# Antibody side chains at the helical face of an anti-sigma factor antagonist

The site on this bacterial anti-sigma factor antagonist poses a problem of mixed chemistry. Its helices and loops present leucine, isoleucine, methionine and aromatic side chains, with charged residues close beside them. An antibody has to cover the oily surface while leaving those charges either paired or in contact with water.

The target sequence was: MSVKANVRNDEETIEIEVSGRFDFNVHREFREAYENIDQKIEHPKYIINLGGTDYMDSSALGMLLLLREYAGGNGANIAITKCREEIKEILNISNFHLLFNVESVTH

The starting antibody Fv was: VH: EVQLVQSGAEVKKPGSSVKVSCKASGGSSILYGISWVRQAPGQGLEWMGVILPEVDRTNYAQKFQGRVTITADESTSTAYMELSSLRSEDTAVYYCAREDLVLFVLDSWGQGTLVTVSS VL: NFMLTQPHSVSESPGKTVTISCTRSSGSIRYSPVQWYQQRPGSAPTTVIYEHTKRFSGVPDRFSGSIDSSSNSASLTISGLKTEDEADYYCQSAELVQFYLVFGGGTKLTVL

Structure prediction before any mutation:
Amino acid sequence: MSVKANVRNDEETIEIEVSGRFDFNVHREFREAYENIDQKIEHPKYIINLGGTDYMDSSALGMLLLLREYAGGNGANIAITKCREEIKEILNISNFHLLFNVESVTH
Amino acid sequence: EVQLVQSGAEVKKPGSSVKVSCKASGGSSILYGISWVRQAPGQGLEWMGVILPEVDRTNYAQKFQGRVTITADESTSTAYMELSSLRSEDTAVYYCAREDLVLFVLDSWGQGTLVTVSS
Amino acid sequence: NFMLTQPHSVSESPGKTVTISCTRSSGSIRYSPVQWYQQRPGSAPTTVIYEHTKRFSGVPDRFSGSIDSSSNSASLTISGLKTEDEADYYCQSAELVQFYLVFGGGTKLTVL
């Protein structure tokens, strides 16, 4: 599967991993990853792990925004992690660093 | 497979208000927007605002801020657009359209509602 | 906020190819999706192209969309032009964060 979701050990954080292309073809998988979490997590933190993501387009940006609305809008706690430099640049150009905690590319 | 059916044409006097309904049938319960777009005679399309009914969030074009109110009733799958303090320039066809919140495309359009403002 | 600028009108003969441009005034056109709508007189708009290049269901393959990042513009291209293609065409994009939609001014296509 190109999208995987896990509850982290703290039982308050949902990590969603996207592998390969982050485009509209994974829209249903991505939505199910956060809607179908078996849970009583009231205000989860989301980690969107893009370490395996090699392509991202405007539909991926829309999917991230839709997650943010689902997660409480301005109150949402979402980090985007492990981005390759080109993915990080797309997020920065689109001002997503103002809405999401976009982690720096690690060494 | 969403179909949008709007209320009928209206004739209004300046200074009054109009409320247009837009009933959706079909489709899923996923997060979506209902946008309102108007078109004055011989003119282009003008976006007025959107409601995201599941999260009760609205946003309006600055031009209409303070005069437009967009609401939704999820129990009837109906969105409403109310425009107040009508003027002759508000004579237009008013469309509702379903906005895909991932693609930002209006993928289904209502048939349009003609609102005529005449004194 | 940004604007989308389209030519007011274009015309071409049946069988030929026409291209309608849509230029974005600020922000990158690449990272905000561009849609194209067709509107025949007296009718609601219908979707032709979404996400820059993808044809909506039922749209003939002679309709195509593209973008050019260097000119910050999108294009709708109609090949094998038919008289039934005579309509108004609108581009549309978005300010993603606010779910705010922006339409171009529209282009009247006349088929000879």

All structures and outcomes here were computed rather than measured, with each effect judged by comparing modelled interfaces. Antibody residues are marked HC or LC for the heavy or light chain and are numbered sequentially along each chain, while unmarked residues belong to the target. Each round made one swap in the template, meaning the best design up to that point.

## The loop residues Asp57 and Phe24

Round 1 made the swap LC Glu51→Arg in CDR-L2, where the glutamate lay close to the similarly charged target Asp57. Computed binding went down, and the template stayed as it was. The variant could not be placed on the target with confidence, so its contacts offered no explanation. Putting a positive charge near an acid can relieve repulsion, but a salt bridge also needs the right reach and angle.

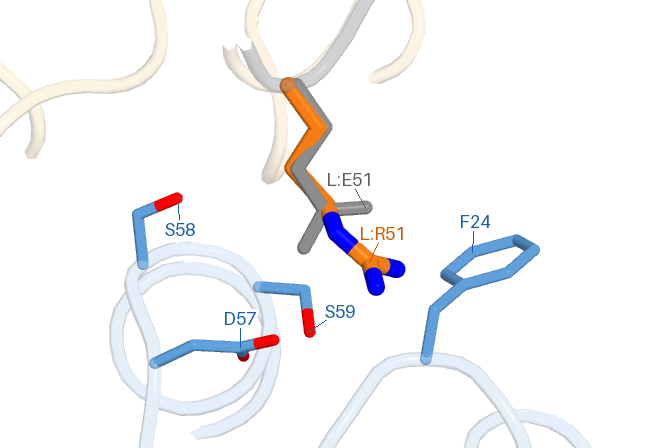
LC Glu51→Arg is laid onto the earlier design's pose near target Phe24, Asp57, Ser58 and Ser59, with the old side chain in gray, the new one in orange and target residues in blue. Only one of the repeated predictions is pictured each time, with dashes for its possible hydrogen bonds; a bond that most other predictions lack is treated as absent in the text.

Round 2 tried HC Leu103→Phe in CDR-H3, at a leucine that rested against target Phe24. The swap was predicted to diminish binding and was dropped. Again the model gave no reliable arrangement of the complex. Two aromatic rings can pack well together, but the larger, stiffer side chain may not have fitted the space that leucine occupied.

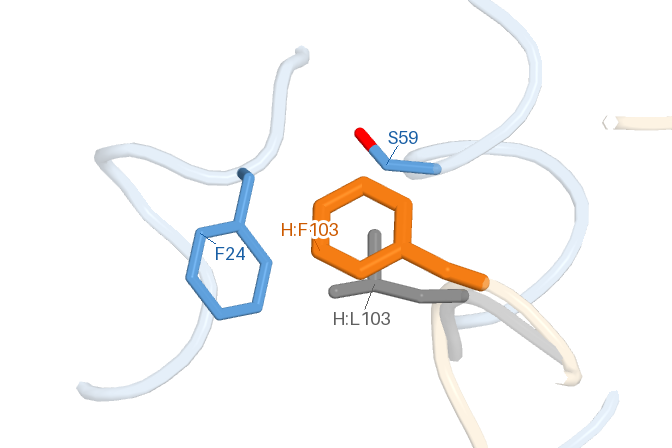
HC Leu103→Phe is shown with target Phe24 and Ser59.

## The helices bearing Glu69 and Ile93

In round 3, HC Val55→Phe replaced a CDR-H2 valine that only grazed target Glu69. Computed binding went up, and the variant became the template. The ring lay against target Leu66, Glu69 and Tyr70, while neighbouring HC Glu54 gained a salt bridge to target Arg31. Phenylalanine probably spanned a gap that valine was too short to fill, covering nonpolar surface along the helix.

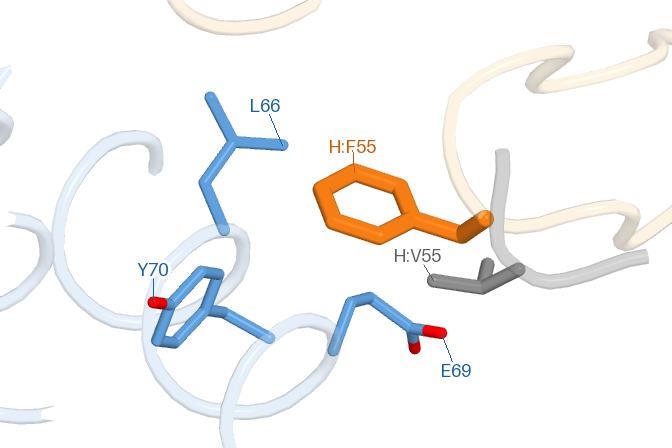
HC Val55→Phe is shown beside target Leu66, Glu69 and Tyr70.

Round 4 introduced LC Ser28→Arg in CDR-L1, where the serine had only marginal contact with target Ile93. Predicted binding was essentially unchanged, so serine stayed. The arginine leaned on Ile93, but HC Glu54 lost both its salt bridge to target Arg31 and its proximity to the like-charged Glu35. These gains and losses may have offset one another.

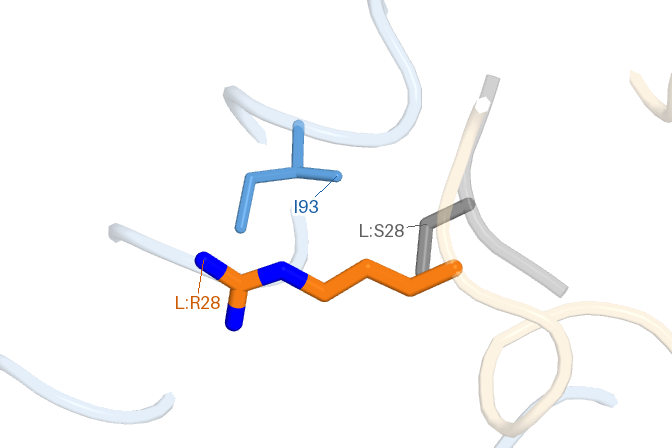
LC Ser28→Arg is shown with target Ile93.

Round 5 made the swap HC Arg57→Tyr in CDR-H2. The arginine had lain against target Glu69 and formed a salt bridge with it. Computed binding went down sharply, and the template kept its arginine. Tyrosine scarcely reached Glu69, and HC Phe55 lost its packing against target Leu66. A neutral ring cannot replace a charge pair, and that pair may also have held the loop in position for the nearby phenylalanine.

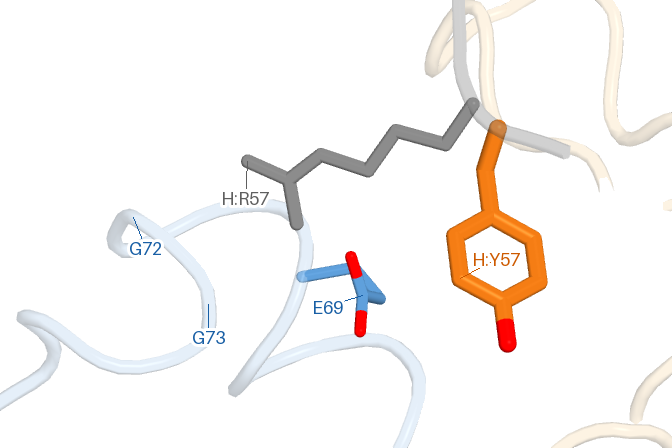
HC Arg57→Tyr is shown near target Glu69, Gly72 and Gly73.

## The nonpolar surfaces around Met63, Leu66 and Ile90

Round 6 tested HC Val102→Thr in CDR-H3, where the valine nestled against target Phe24, Ser59 and Met63. The swap was predicted to diminish binding and was not kept. Threonine retained only the Phe24 contact, although HC Phe104 gained one with target Gly62. Since valine and threonine have nearly the same shape, the likely cause was polarity: a hydroxyl is costly to remove from water unless it finds a hydrogen-bond partner.

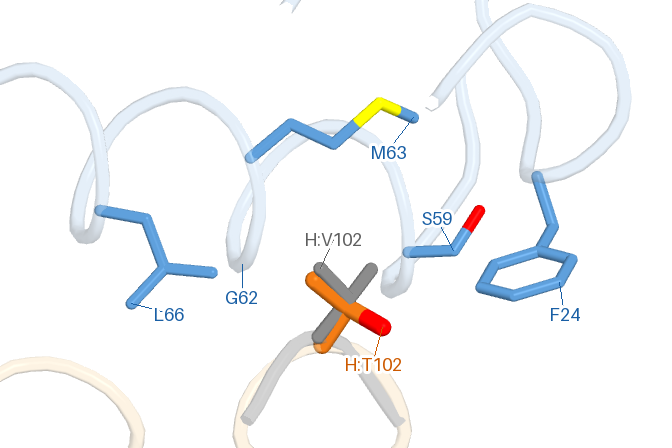
HC Val102→Thr is shown among target Phe24, Ser59, Gly62, Met63 and Leu66.

In round 7, LC Tyr31→Leu replaced a CDR-L1 ring that covered target Ile90 and Ile93. Computed binding held about level, and tyrosine remained in the template. Leucine touched Ile93 but not Ile90, and elsewhere HC Leu31 gained contact with target Arg31. An aliphatic side chain could apparently stand in for the ring on this oily patch.

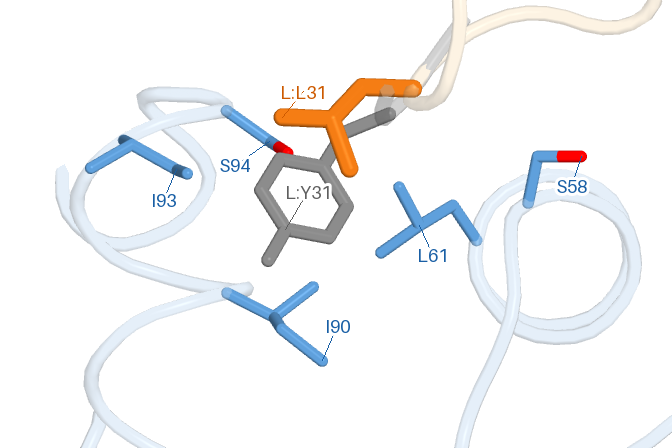
LC Tyr31→Leu is shown with target Ser58, Leu61, Ile90, Ile93 and Ser94.

Round 8 made the swap HC Leu31→Gly in CDR-H1, at a leucine that sat against target Leu66. It was predicted to boost binding greatly, and the new template carried it together with HC Phe55. Glycine merely brushed target Arg31 and Leu66, so direct contacts did not explain the gain. The leucine may have crowded the interface, or glycine may have allowed a more favorable backbone shape in the loop.

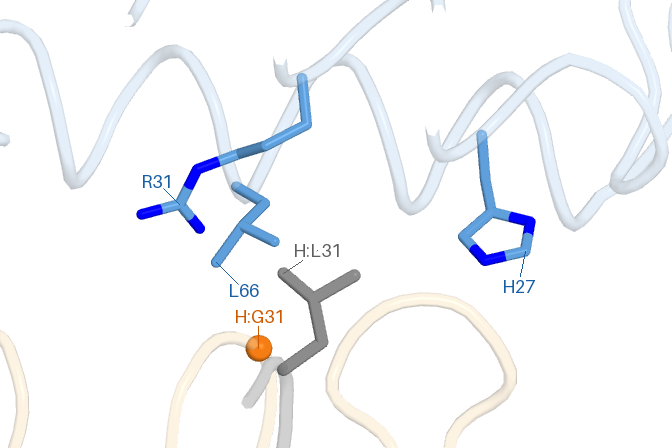
HC Leu31→Gly is shown near target His27, Arg31 and Leu66.

Round 9 tried LC Tyr31→His, with the template's tyrosine still lying over target Ile90 and Ile93. Computed binding fell steeply, and the swap was set aside. Histidine shifted its contact to target Ser94, packing there and forming hydrogen bonds that involved the backbone of each residue. LC Pro33 also gained contact with target Ser58, and LC Leu96 with target Phe96. These additions apparently could not make up for the loss of nonpolar packing on the isoleucines.

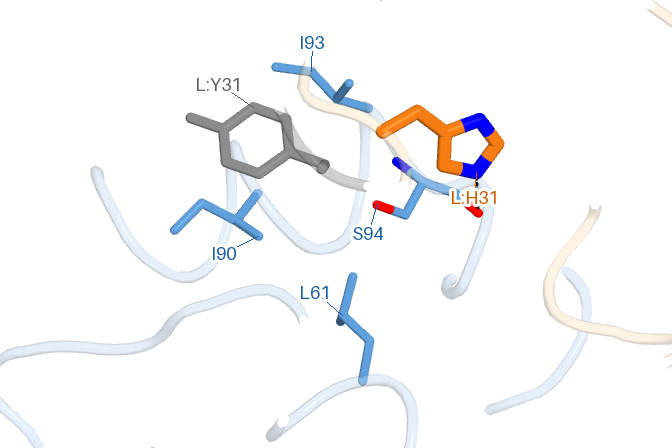
LC Tyr31→His is shown with target Leu61, Ile90, Ile93 and Ser94.

Round 10 changed the same tyrosine over Ile90 and Ile93 through LC Tyr31→Arg. Computed binding went down, leaving the template unaltered. Arginine lay along Ile93 and hydrogen-bonded to that residue's backbone, while its own backbone bonded to target Ser94. Contact with target Gly62 passed from HC Val102 to HC Phe104.

Taken together, the swaps at this position suggested that nonpolar cover mattered more than hydrogen bonds. Leucine supplied such cover, arginine supplied some through its carbon chain but brought a charge along, and histidine no longer packed against either isoleucine.

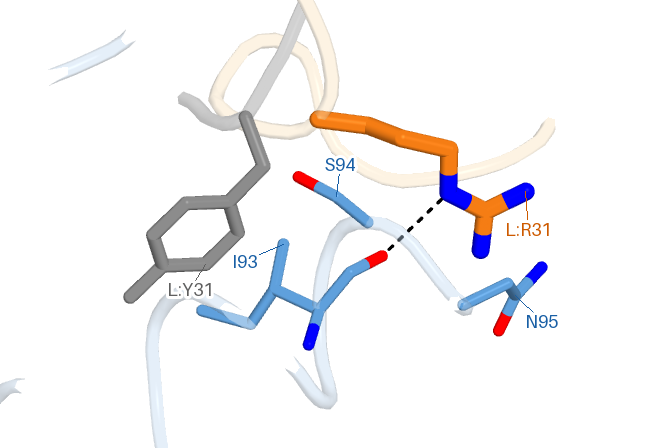
LC Tyr31→Arg is shown near target Ile93, Ser94 and Asn95, with the old binder laid onto the new pose.

## The heavy-chain loops over Leu66 and Phe24

In round 11, HC Phe55→Tyr added a hydroxyl to the ring that contacted target Leu66, Glu69 and Tyr70. The swap made no appreciable difference to predicted binding, and phenylalanine was retained. Tyrosine kept Glu69 and Tyr70 but gave up Leu66, which HC Val102 picked up. Either aromatic ring seemed able to serve here, with no evident benefit from the hydroxyl.

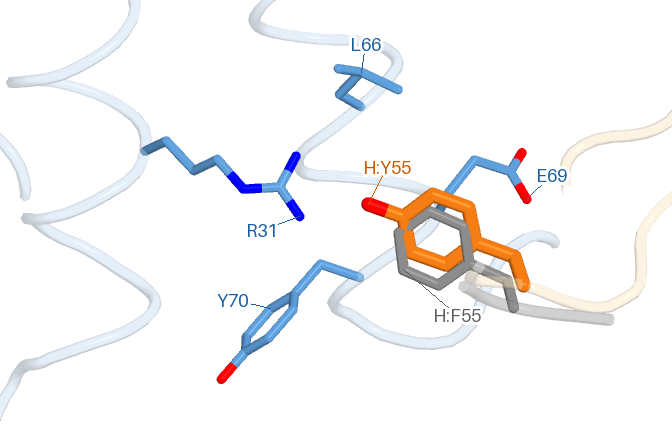
HC Phe55→Tyr is shown with target Arg31, Leu66, Glu69 and Tyr70.

Round 12 tested HC Leu101→Val, shortening a CDR-H3 side chain that touched target Leu66. Computed binding stayed about the same, so leucine remained. Valine still reached Leu66, which suggested that this contact could be made by aliphatic side chains of somewhat different length and branching.

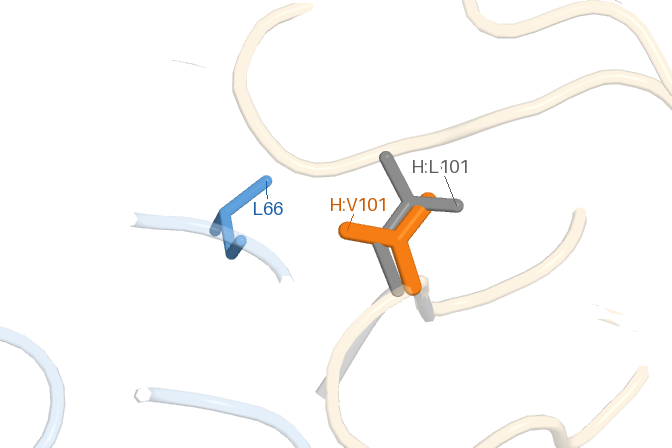
HC Leu101→Val is shown beside target Leu66.

Round 13 made the swap HC Pro53→Leu at a CDR-H2 position with no consistent target contact. Predicted binding hardly moved, and the proline stayed. Leucine found no lasting partner on the target either. Although proline restricts the backbone, the modelled interface did not appear to depend on that restraint.

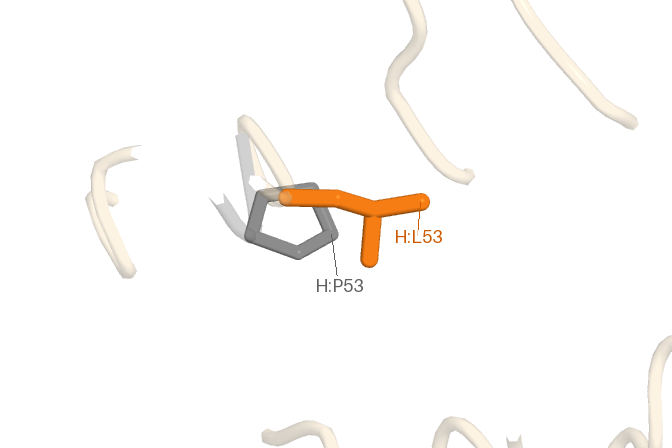
HC Pro53→Leu is shown with no target residue close enough to be drawn.

In round 14, HC Asp100→Lys reversed the charge of a CDR-H3 residue that had glancing contact with target Phe24. Computed binding was much as before, and the swap was not carried forward. Lysine packed against Phe24, plausibly through its long carbon chain. Neither that added contact nor the sign of the charge seemed to count for much at this position.

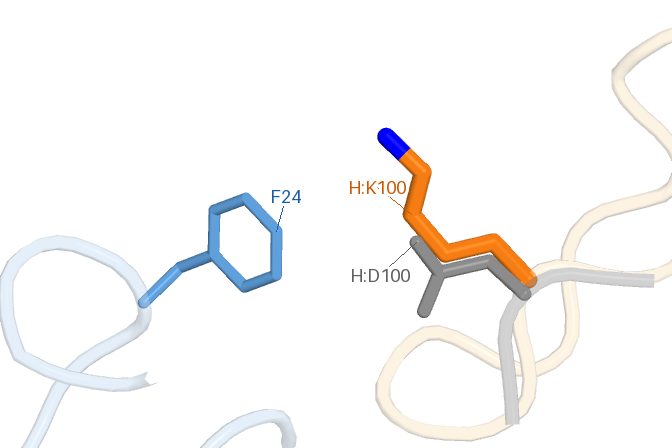
HC Asp100→Lys is shown with target Phe24.

## The stretch from Asp57 to Tyr70

Round 15 tried LC Leu96→Ile in CDR-L3, where the leucine met target Leu61. Predicted binding remained level, and the template kept leucine. Isoleucine contacted target Leu65 and Phe96 as well as Leu61. The two isomers may have buried a similar amount of oily surface, so that touching more residues brought no net advantage.

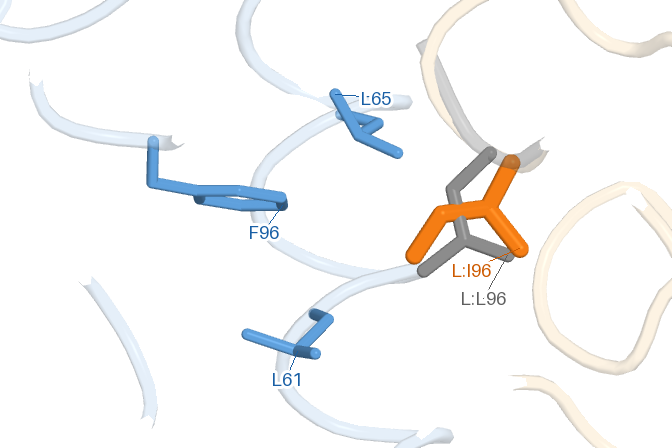
LC Leu96→Ile is shown among target Leu61, Leu65 and Phe96.

Round 16 repeated LC Glu51→Arg, now in the template carrying HC Gly31 and HC Phe55. The glutamate still sat near the negative charge of target Asp57. The swap was again predicted to diminish binding and was discarded. This time the complex could be modelled, and arginine only skimmed target Phe24 and Asp57, without a salt bridge. It may have been poorly placed to pair with the acid, or the glutamate may have helped to support the antibody's own loops.

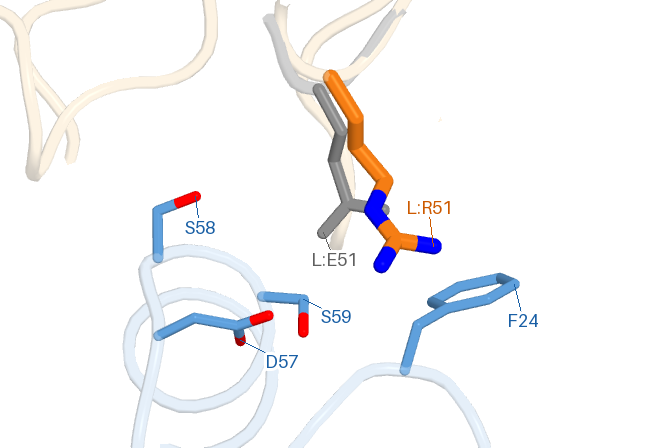
LC Glu51→Arg is shown with target Phe24, Asp57, Ser58 and Ser59.

In round 17, HC Phe55→Glu replaced the ring lying against target Leu66, Glu69 and Tyr70. Computed binding went down, so phenylalanine stayed. Glutamate touched the same residues and formed a salt bridge with target Arg31, but HC Glu54 lost its own bridge to that arginine. The swap thus traded one charge pair for another, and probably paid for placing an acid against Leu66 and beside Glu69. Of the side chains tried here, the large aromatic ones fared best in the predictions.

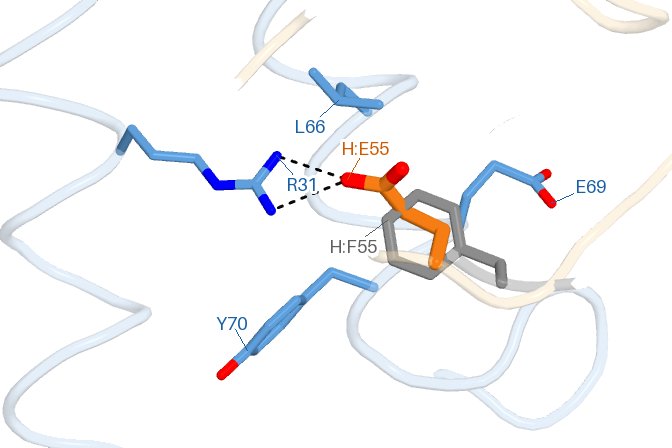
HC Phe55→Glu is shown near target Arg31, Leu66, Glu69 and Tyr70.

Round 18 made the swap LC Phe99→Met in CDR-L3, where the ring rested on target Leu65 and Glu69. It was predicted to boost binding and entered the template. Methionine itself kept only Glu69, but HC Phe104 and LC Leu96 gained contact with Leu65, and HC Val102 with target Leu66. The slimmer, more flexible side chain probably let the surrounding loops settle more closely onto the helix.

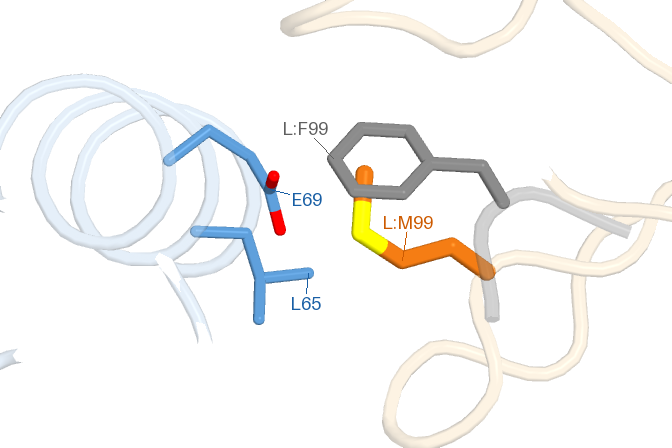
LC Phe99→Met is shown with target Leu65 and Glu69.

## The interface as a whole

The best design overall combined HC Leu31→Gly/Val55→Phe with LC Phe99→Met, and its computed binding was far stronger than that of the starting antibody. Its interface was modelled with confidence.

Its sequence was: VH: EVQLVQSGAEVKKPGSSVKVSCKASGGSSIGYGISWVRQAPGQGLEWMGVILPEFDRTNYAQKFQGRVTITADESTSTAYMELSSLRSEDTAVYYCAREDLVLFVLDSWGQGTLVTVSS VL: NFMLTQPHSVSESPGKTVTISCTRSSGSIRYSPVQWYQQRPGSAPTTVIYEHTKRFSGVPDRFSGSIDSSSNSASLTISGLKTEDEADYYCQSAELVQMYLVFGGGTKLTVL

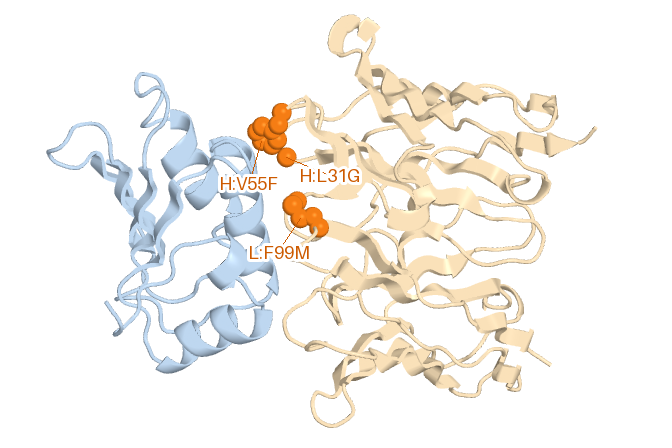
The whole final complex is shown with the target in pale blue, the binder in pale orange and the side chains that differ from the start as orange spheres.

In this model, CDR-H3 covered much of the nonpolar surface. HC Val102 sat among target Phe24, Ser59, Gly62, Met63 and Leu66, flanked by HC Leu101 on Leu66, HC Leu103 on Phe24 and HC Phe104 on Leu65. The light chain extended the cover, with LC Leu96 on target Leu61, Leu65 and Phe96, LC Val97 on Asn95 and Leu99, and LC Tyr31 on Ile90. HC Leu52, HC Phe55 and LC Met99 gathered around target Glu69, which paired with HC Arg57. HC Glu54 paired with target Arg31, though it also lay near Glu35.

The predictions favored well-fitted nonpolar packing supported by the salt bridge from HC Arg57 to target Glu69. That meant an aromatic ring at HC position 55, nonpolar valine at HC 102, leucine at HC 103, and tyrosine or leucine at LC 31. They also favored less bulk in two places, with glycine at HC 31 and flexible methionine at LC 99. The swaps tried at HC 53, 100 and 101 and at LC 28 and 96 made little computed difference.

The predictions argued against giving up HC Arg57, enlarging HC Leu103 to phenylalanine, or putting arginine at LC 51 merely because an acid lay opposite. They likewise disfavored glutamate at HC 55, threonine at HC 102, and histidine or arginine at LC 31. Where the antibody faced oily surface at these positions, the models preferred to keep it covered by hydrocarbon, even when a polar replacement offered a new hydrogen bond or salt bridge.